Scientist: The target is a carrier domain-containing protein from Rhodanobacteraceae: MTEPQSIDAIRDQVFAIIAKQAKIDVATIRNDSTLKDLGVASLDAIEVIFDIEEHFDIHFPDQGTNFDTDTVQHLIDAVVAAQAAGGEGGAQ

The starting nanobody, numbered sequentially, is: QLQLVESGGGLVQAGGSMRLSCAASGSVGGYLMGWHRQAPGKQRELVAAIFLSLPGADDSVKGRFTISRDNTKNTVYLQMNSLKVEDTAVYYCARGDRSTRLFAYWGQGTQVTVSS

The two are predicted to dock like this:
Amino acid sequence: MTEPQSIDAIRDQVFAIIAKQAKIDVATIRNDSTLKDLGVASLDAIEVIFDIEEHFDIHFPDQGTNFDTDTVQHLIDAVVAAQAAGGEGGAQ
Amino acid sequence: QLQLVESGGGLVQAGGSMRLSCAASGSVGGYLMGWHRQAPGKQRELVAAIFLSLPGADDSVKGRFTISRDNTKNTVYLQMNSLKVEDTAVYYCARGDRSTRLFAYWGQGTQVTVSS
Repeated sequence: MTEPQSIDAIRDQVFAIIAKQAKIDVATIRNDSTLKDLGVASLDAIEVIFDIEEHFDIHFPDQGTNFDTDTVQHLIDAVVAAQAAGGEGGAQ
Repeated sequence: QLQLVESGGGLVQAGGSMRLSCAASGSVGGYLMGWHRQAPGKQRELVAAIFLSLPGADDSVKGRFTISRDNTKNTVYLQMNSLKVEDTAVYYCARGDRSTRLFAYWGQGTQVTVSS
């Protein structure tokens, strides 16, 4: 799958991943939610990040994003940024 | 070959605190890092993990144990507070492979004994 997706499509997919892991209704998720607010904390939050990396075939950089305190919007932006970077060879 | 060396274990009274350290011979940043423990007669269990500066702890120790790391020292820490006798175990540091959710590299462990 090499076609870029719209921001709305990426958001919907991120929402679905979070909802599945947190076992909550996707309708409760907002762009300004944090994972903690949604009850996705601790080890569950790490699983969400792995699920997103697998789904979008990306690797987030180690620094620059604070997944503990950032909103879901920031997570969506991080996905877009990681896709634009083309998965540069950071794992060497 | 990556080496992980735990330190800081020992004997501590219930209600006390202890800090474990894990010195790595290579990078810890960008990797899943975790602390596991194994009590006598029990399976090894994940206690805490950190990934992309996102720390996490198992529900059994949540609020009492905190994982952290110092990427410049290639060191991972486990701060253990309000220790209970049931926390008695050998504690292992582990590092994952970025491409999987599996811990691939393990230390030899450090004993933590909590006396009542």

Colleague: All structures and binding changes here are computational predictions, not observations.

Scientist: Binder G29, in CDR1, grazes target D62. Is binding diminished in the G29→S variant?

Colleague: No, predicted binding is about the same. Serine hydrogen-bonds to D62 without evident benefit, so the starting design remains the incumbent, our best so far.

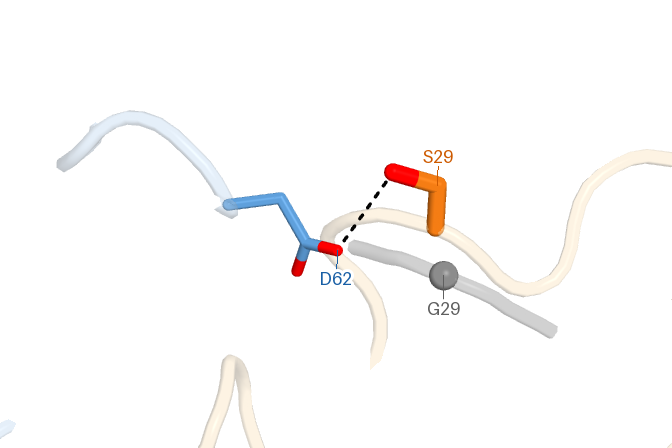
G29→S beside target D62, with old side chains gray, new ones orange and target residues blue. Each close-up shows one of several predicted models, with close polar atoms joined by dashes; only those that persist from model to model count as bonds in the text.

Scientist: Binder G30's backbone hydrogen-bonds to target D62. F51, in CDR2, rests against target I46, I49, F50 and E53, while R101, in CDR3, touches target F50 and salt-bridges E47, D51 and E54. Should G30→R + F51→L + R101→N keep, gain or lose binding?

Colleague: It is likely to lose binding. The backbone bond, position 51's E53 contact and those salt bridges disappear. Leaving the acidic patch unpaired may hurt, though no change is isolated.

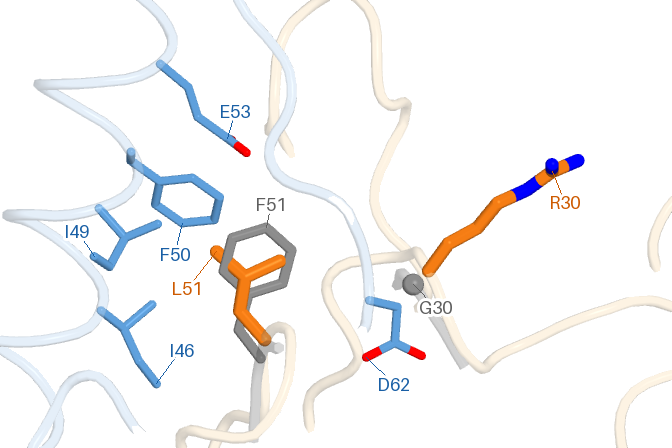
F51→L and G30→R near target I46, I49, F50, E53 and D62.

Scientist: R98, in CDR3, pairs with target E53, touches H59 and hydrogen-bonds to F60's backbone. Does R98→L cost us anything?

Colleague: Yes, predicted binding falls. Leucine finds no lasting contact, probably because it lacks arginine's reach, charge and hydrogen-bond donors.

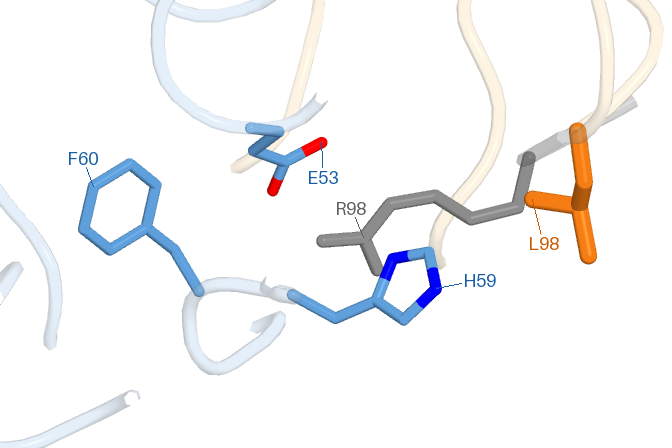
R98→L near target E53, H59 and F60.

Scientist: Neighbouring binder S99 has no stable target contact. Is binding diminished with S99→H?

Colleague: No, it is predicted to be enhanced, and this becomes the incumbent. Histidine hydrogen-bonds to target E53 and lies against E53 and H59. Its polar ring apparently spans a gap serine cannot, outweighing a lost bond from binder framework N71 to target D62.

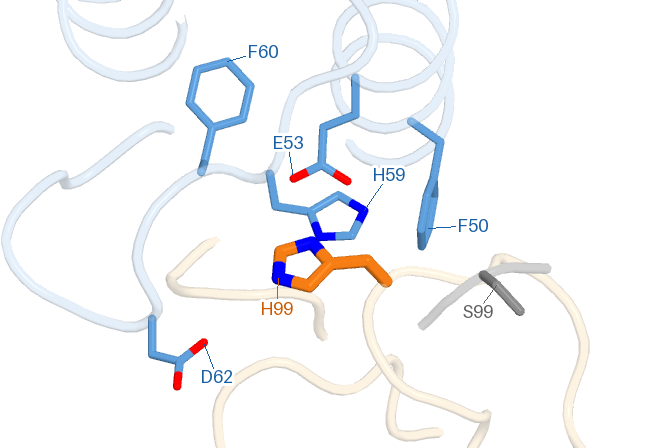
S99→H near target E53 and H59, with the old binder overlaid on the new pose.

Scientist: In CDR2, L54 contacts target A45, I46, F67 and D68, and G56 brushes target S42, L43 and I46. With the F51 ring also replaced, would F51→L + L54→G + G56→D keep, gain or lose binding?

Colleague: A large loss is likely. No reliable pose emerges, so blaming reduced hydrophobic packing or crowding at position 56 is conjecture.

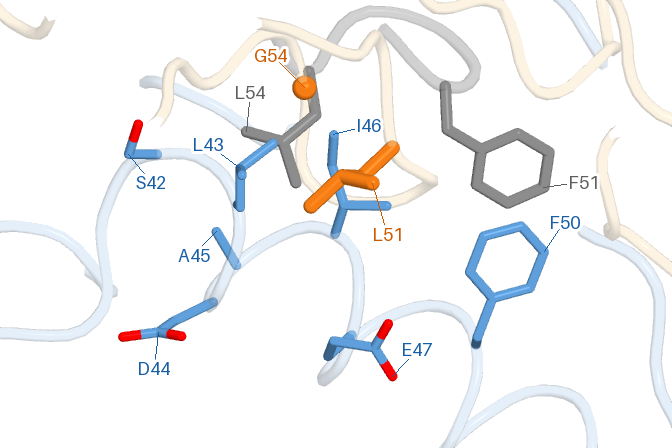
F51→L and L54→G overlaid on the earlier pose, near target A45, I46 and F50.

Scientist: Does F51→M + L54→K + H99→K cost us anything? It replaces those same two hydrophobic residues and the histidine bonded to target E53.

Colleague: Yes, computed binding drops sharply, and the binder's placement is uncertain. Lysine may suit position 54's largely nonpolar surroundings poorly, but the effects cannot be separated.

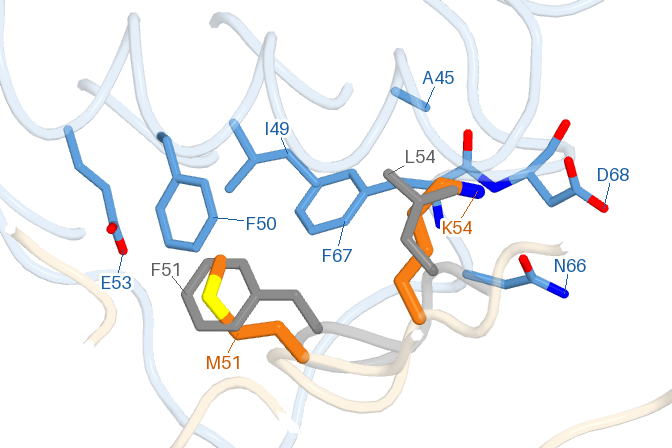
L54→K and F51→M near target A45, I49, F50 and F67.

Scientist: S53, in CDR2, hydrogen-bonds to the target backbone at T65 and F67. Does S53→T diminish binding?

Colleague: No, it is essentially undiminished in the prediction. Threonine keeps the hydroxyl and both bonds, and its methyl seems to add nothing. The incumbent stays.

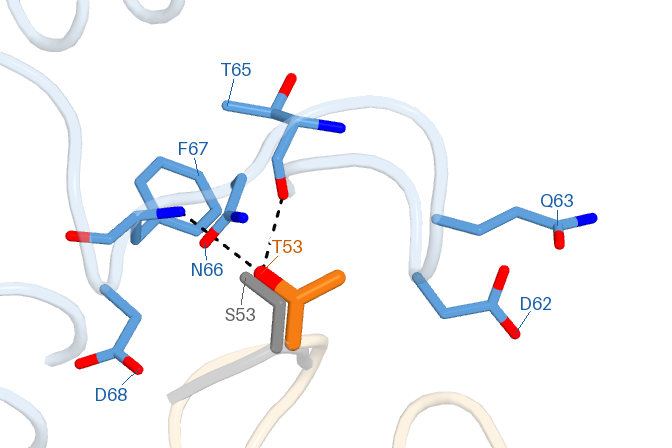
S53→T near target T65, N66 and F67.

Scientist: Binder H99 engages target E53 and H59. Is H99→Y expected to keep, gain or lose binding?

Colleague: To lose it. Tyrosine touches only H59. Although binder R69 and N71 gain bonds to target D62, a ring without the E53 bond seems insufficient.

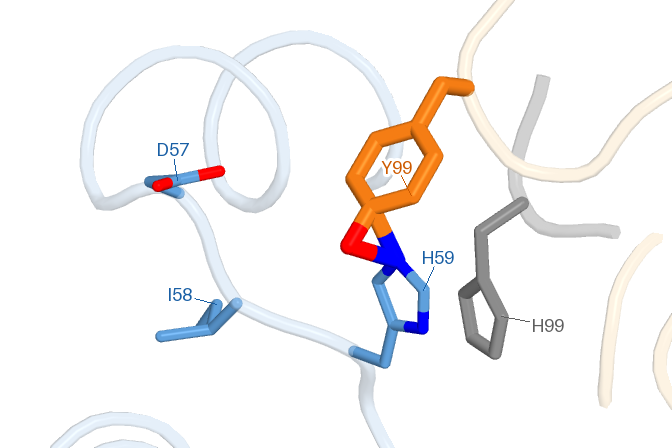
H99→Y near target D57, I58 and H59, with the old binder overlaid on the new pose.

Scientist: Does H99→K, replacing that same E53 partner, cost us anything?

Colleague: Yes, modelled binding weakens. Lysine settles on nothing, while binder R98 takes up target E53 and H59. Histidine's geometry probably matters more than positive charge.

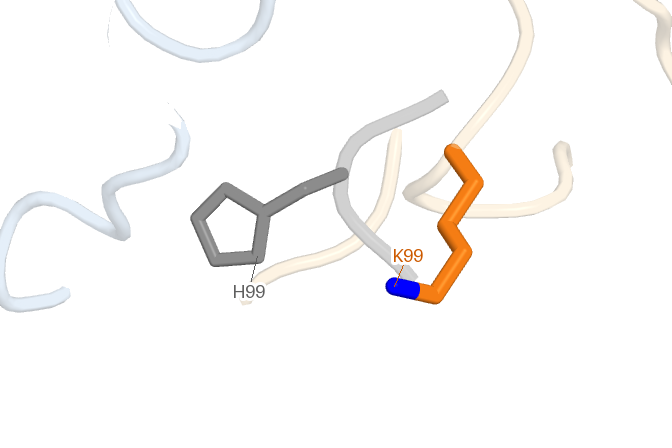
H99→K, with the old binder overlaid on the new pose.

Scientist: In CDR1, G30 now only skims target D62, and L32 leans on target F50, as binder F51 does. Is binding diminished with G30→S + L32→I + F51→I?

Colleague: Yes, greatly, in the prediction. Isoleucine's early branching may fit poorly around F50, but there is no dependable pose to confirm that.

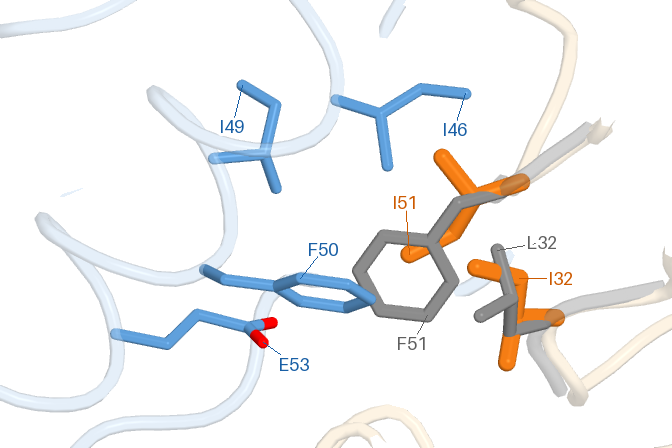
F51→I and L32→I near target I46, I49, F50 and E53.

Scientist: L52, in CDR2, contacts target F60 and F67, while binder F51 and H99 share target E53. Should F51→Q + L52→F + H99→N keep, gain or lose binding?

Colleague: It is likely to lose heavily. F52 adds target I49, F50 and E53, but Q51 retains only target F50, and N99 bonds to H59 instead of E53. The new ring apparently cannot offset those losses.

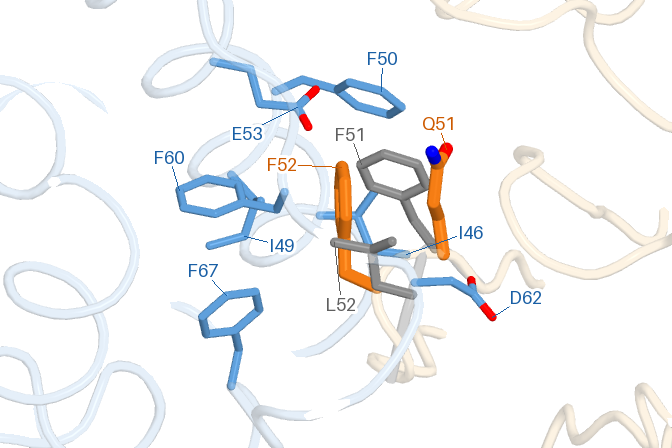
L52→F and F51→Q near target I49, F50, E53, F60 and F67.

Scientist: Binder G56 lightly touches target S42, L43 and I46. Does G56→N alone cost us anything?

Colleague: Yes, a great deal of predicted binding, leaving no convincing pose. Glycine may allow a close approach or loop shape that side chains disturb.

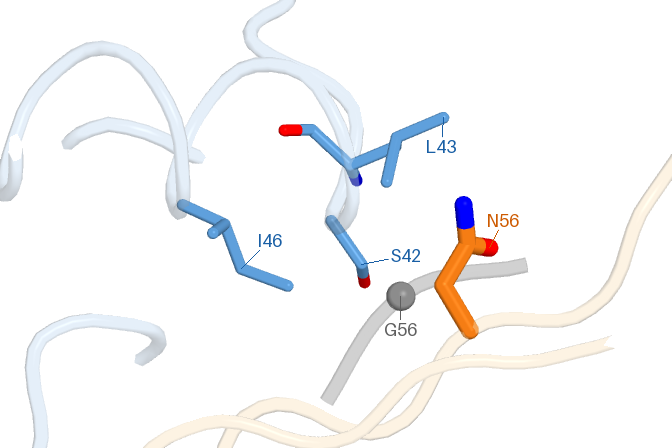
G56→N near target S42, L43 and I46.

Scientist: Is binding diminished with G29→R + L32→I + G56→R? The old residues respectively graze target D62, contact F50 and skim the helix around L43.

Colleague: Yes, severely, by prediction, with no trustworthy placement. That fits a need for glycine at 56, though the other changes may contribute.

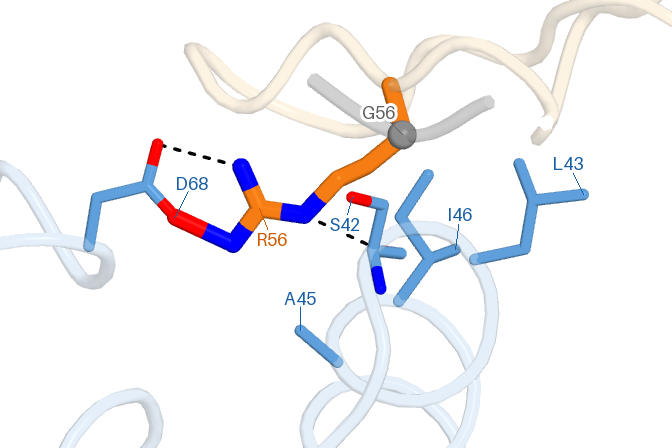
G56→R near target S42, L43, I46 and D68.

Scientist: Binder F51 spans target I46, I49, F50 and E53. Would F51→I alone keep, gain or lose binding?

Colleague: A large loss is expected. Isoleucine reaches only I46 and F50, and binder H99 also loses target E53. The broad aromatic ring probably seats the binder against this helix.

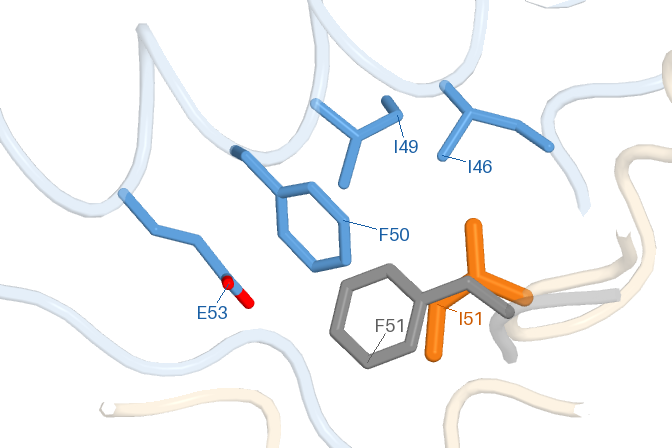
F51→I near target I46, I49, F50 and E53.

Scientist: G56 and D58, in CDR2, both brush target L43, and binder R98 now salt-bridges target D62. Does G56→S + D58→T + R98→K cost us anything?

Colleague: Yes, predicted binding declines. S56 presses against target S42 and L43, T58 still grazes L43, and K98 has no stable partner. Binder A57 loses its backbone bond to target S42, perhaps because serine displaces the loop, but the lost salt bridge could also matter.

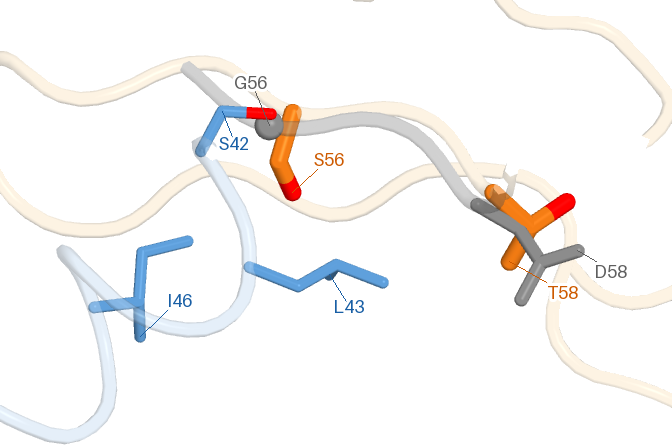
G56→S and D58→T near target S42, L43 and I46.

Scientist: Binder L32 rests on target F50. Is binding diminished with L32→N?

Colleague: No, it is predicted to hold. Similarly sized asparagine keeps that contact, suggesting hydrophobicity is dispensable here. The incumbent stays.

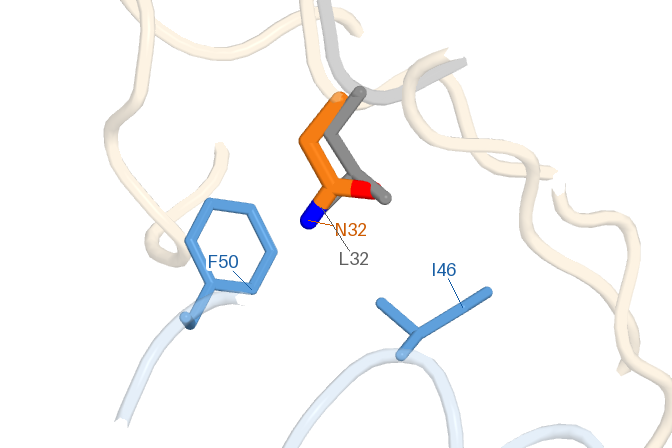
L32→N near target I46 and F50.

Scientist: Binder L54 touches target A45, I46, F67 and D68. Should L54→T keep, gain or lose binding?

Colleague: It is likely to gain, and joins H99 in the incumbent. Threonine meets target I49 and hydrogen-bonds to F67's backbone. Binder S53 gains target G64, while L52 trades target F67 for D62. A methyl and a hydroxyl seem to suit this boundary between nonpolar helix and exposed backbone.

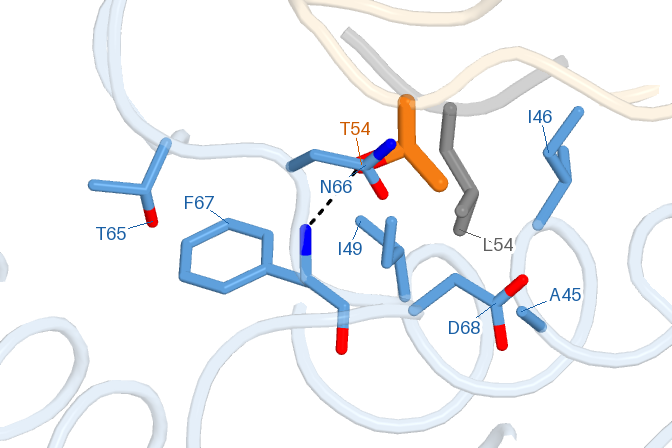
L54→T near target I46, I49, F67 and D68.

Scientist: Binder G29 and G30 graze target D62, and T100, in CDR3, grazes target F50. Does G29→S + G30→N + T100→S cost us anything?

Colleague: No, it gains predicted binding and becomes the incumbent. S29 hydrogen-bonds to target D62, while N30 and S100 make only glancing contact. Binder R69 and N71 regain D62 as R98 releases it, and F51 loses target I46. The network around D62 may explain the gain, but G29→S alone was neutral in the starting design, so no single change earns the credit.

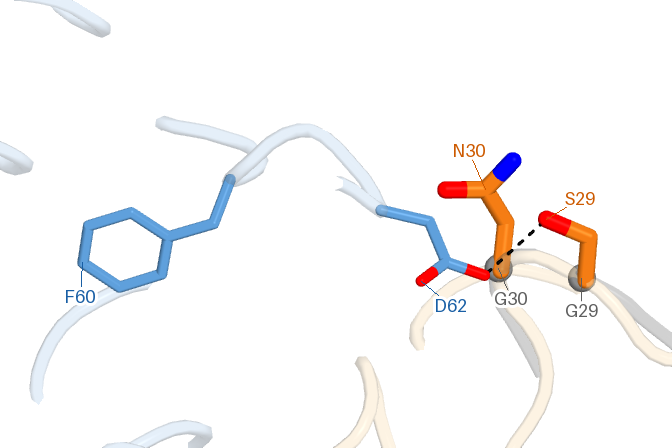
G30→N and G29→S near target F60 and D62.

Scientist: Which design is best overall?

Colleague: The one carrying G29→S + G30→N + L54→T + S99→H + T100→S, predicted to bind far better than the start, with a confidently modelled interface: QLQLVESGGGLVQAGGSMRLSCAASGSVSNYLMGWHRQAPGKQRELVAAIFLSTPGADDSVKGRFTISRDNTKNTVYLQMNSLKVEDTAVYYCARGDRHSRLFAYWGQGTQVTVSS

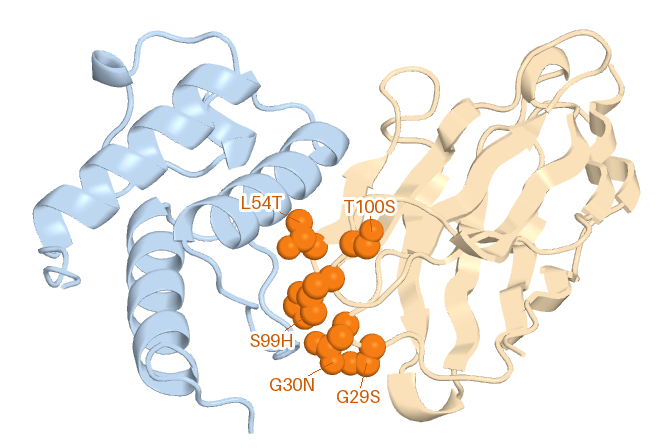
The final complex, with the target pale blue, the binder pale orange and changed side chains as orange spheres.

Scientist: What does this target want from a binder?

Colleague: The predictions favor a hydrophobic centre with well-placed polar partners. Aromatic F51 covers target I49, F50 and E53, nonpolar L52 meets target F60, and compact T54 links target I49 with F67's backbone. Around them, H99 bonds to target E53, positive R101 pairs with target E47, D51 and E54, and binder S29, S53, R69 and N71 offer hydrogen bonds or charge to target D62.

They favor keeping glycine at binder position 56, beside A57's backbone bond to target S42. They disfavor removing the ring at 51, putting leucine at 98, or replacing H99 with tyrosine or lysine.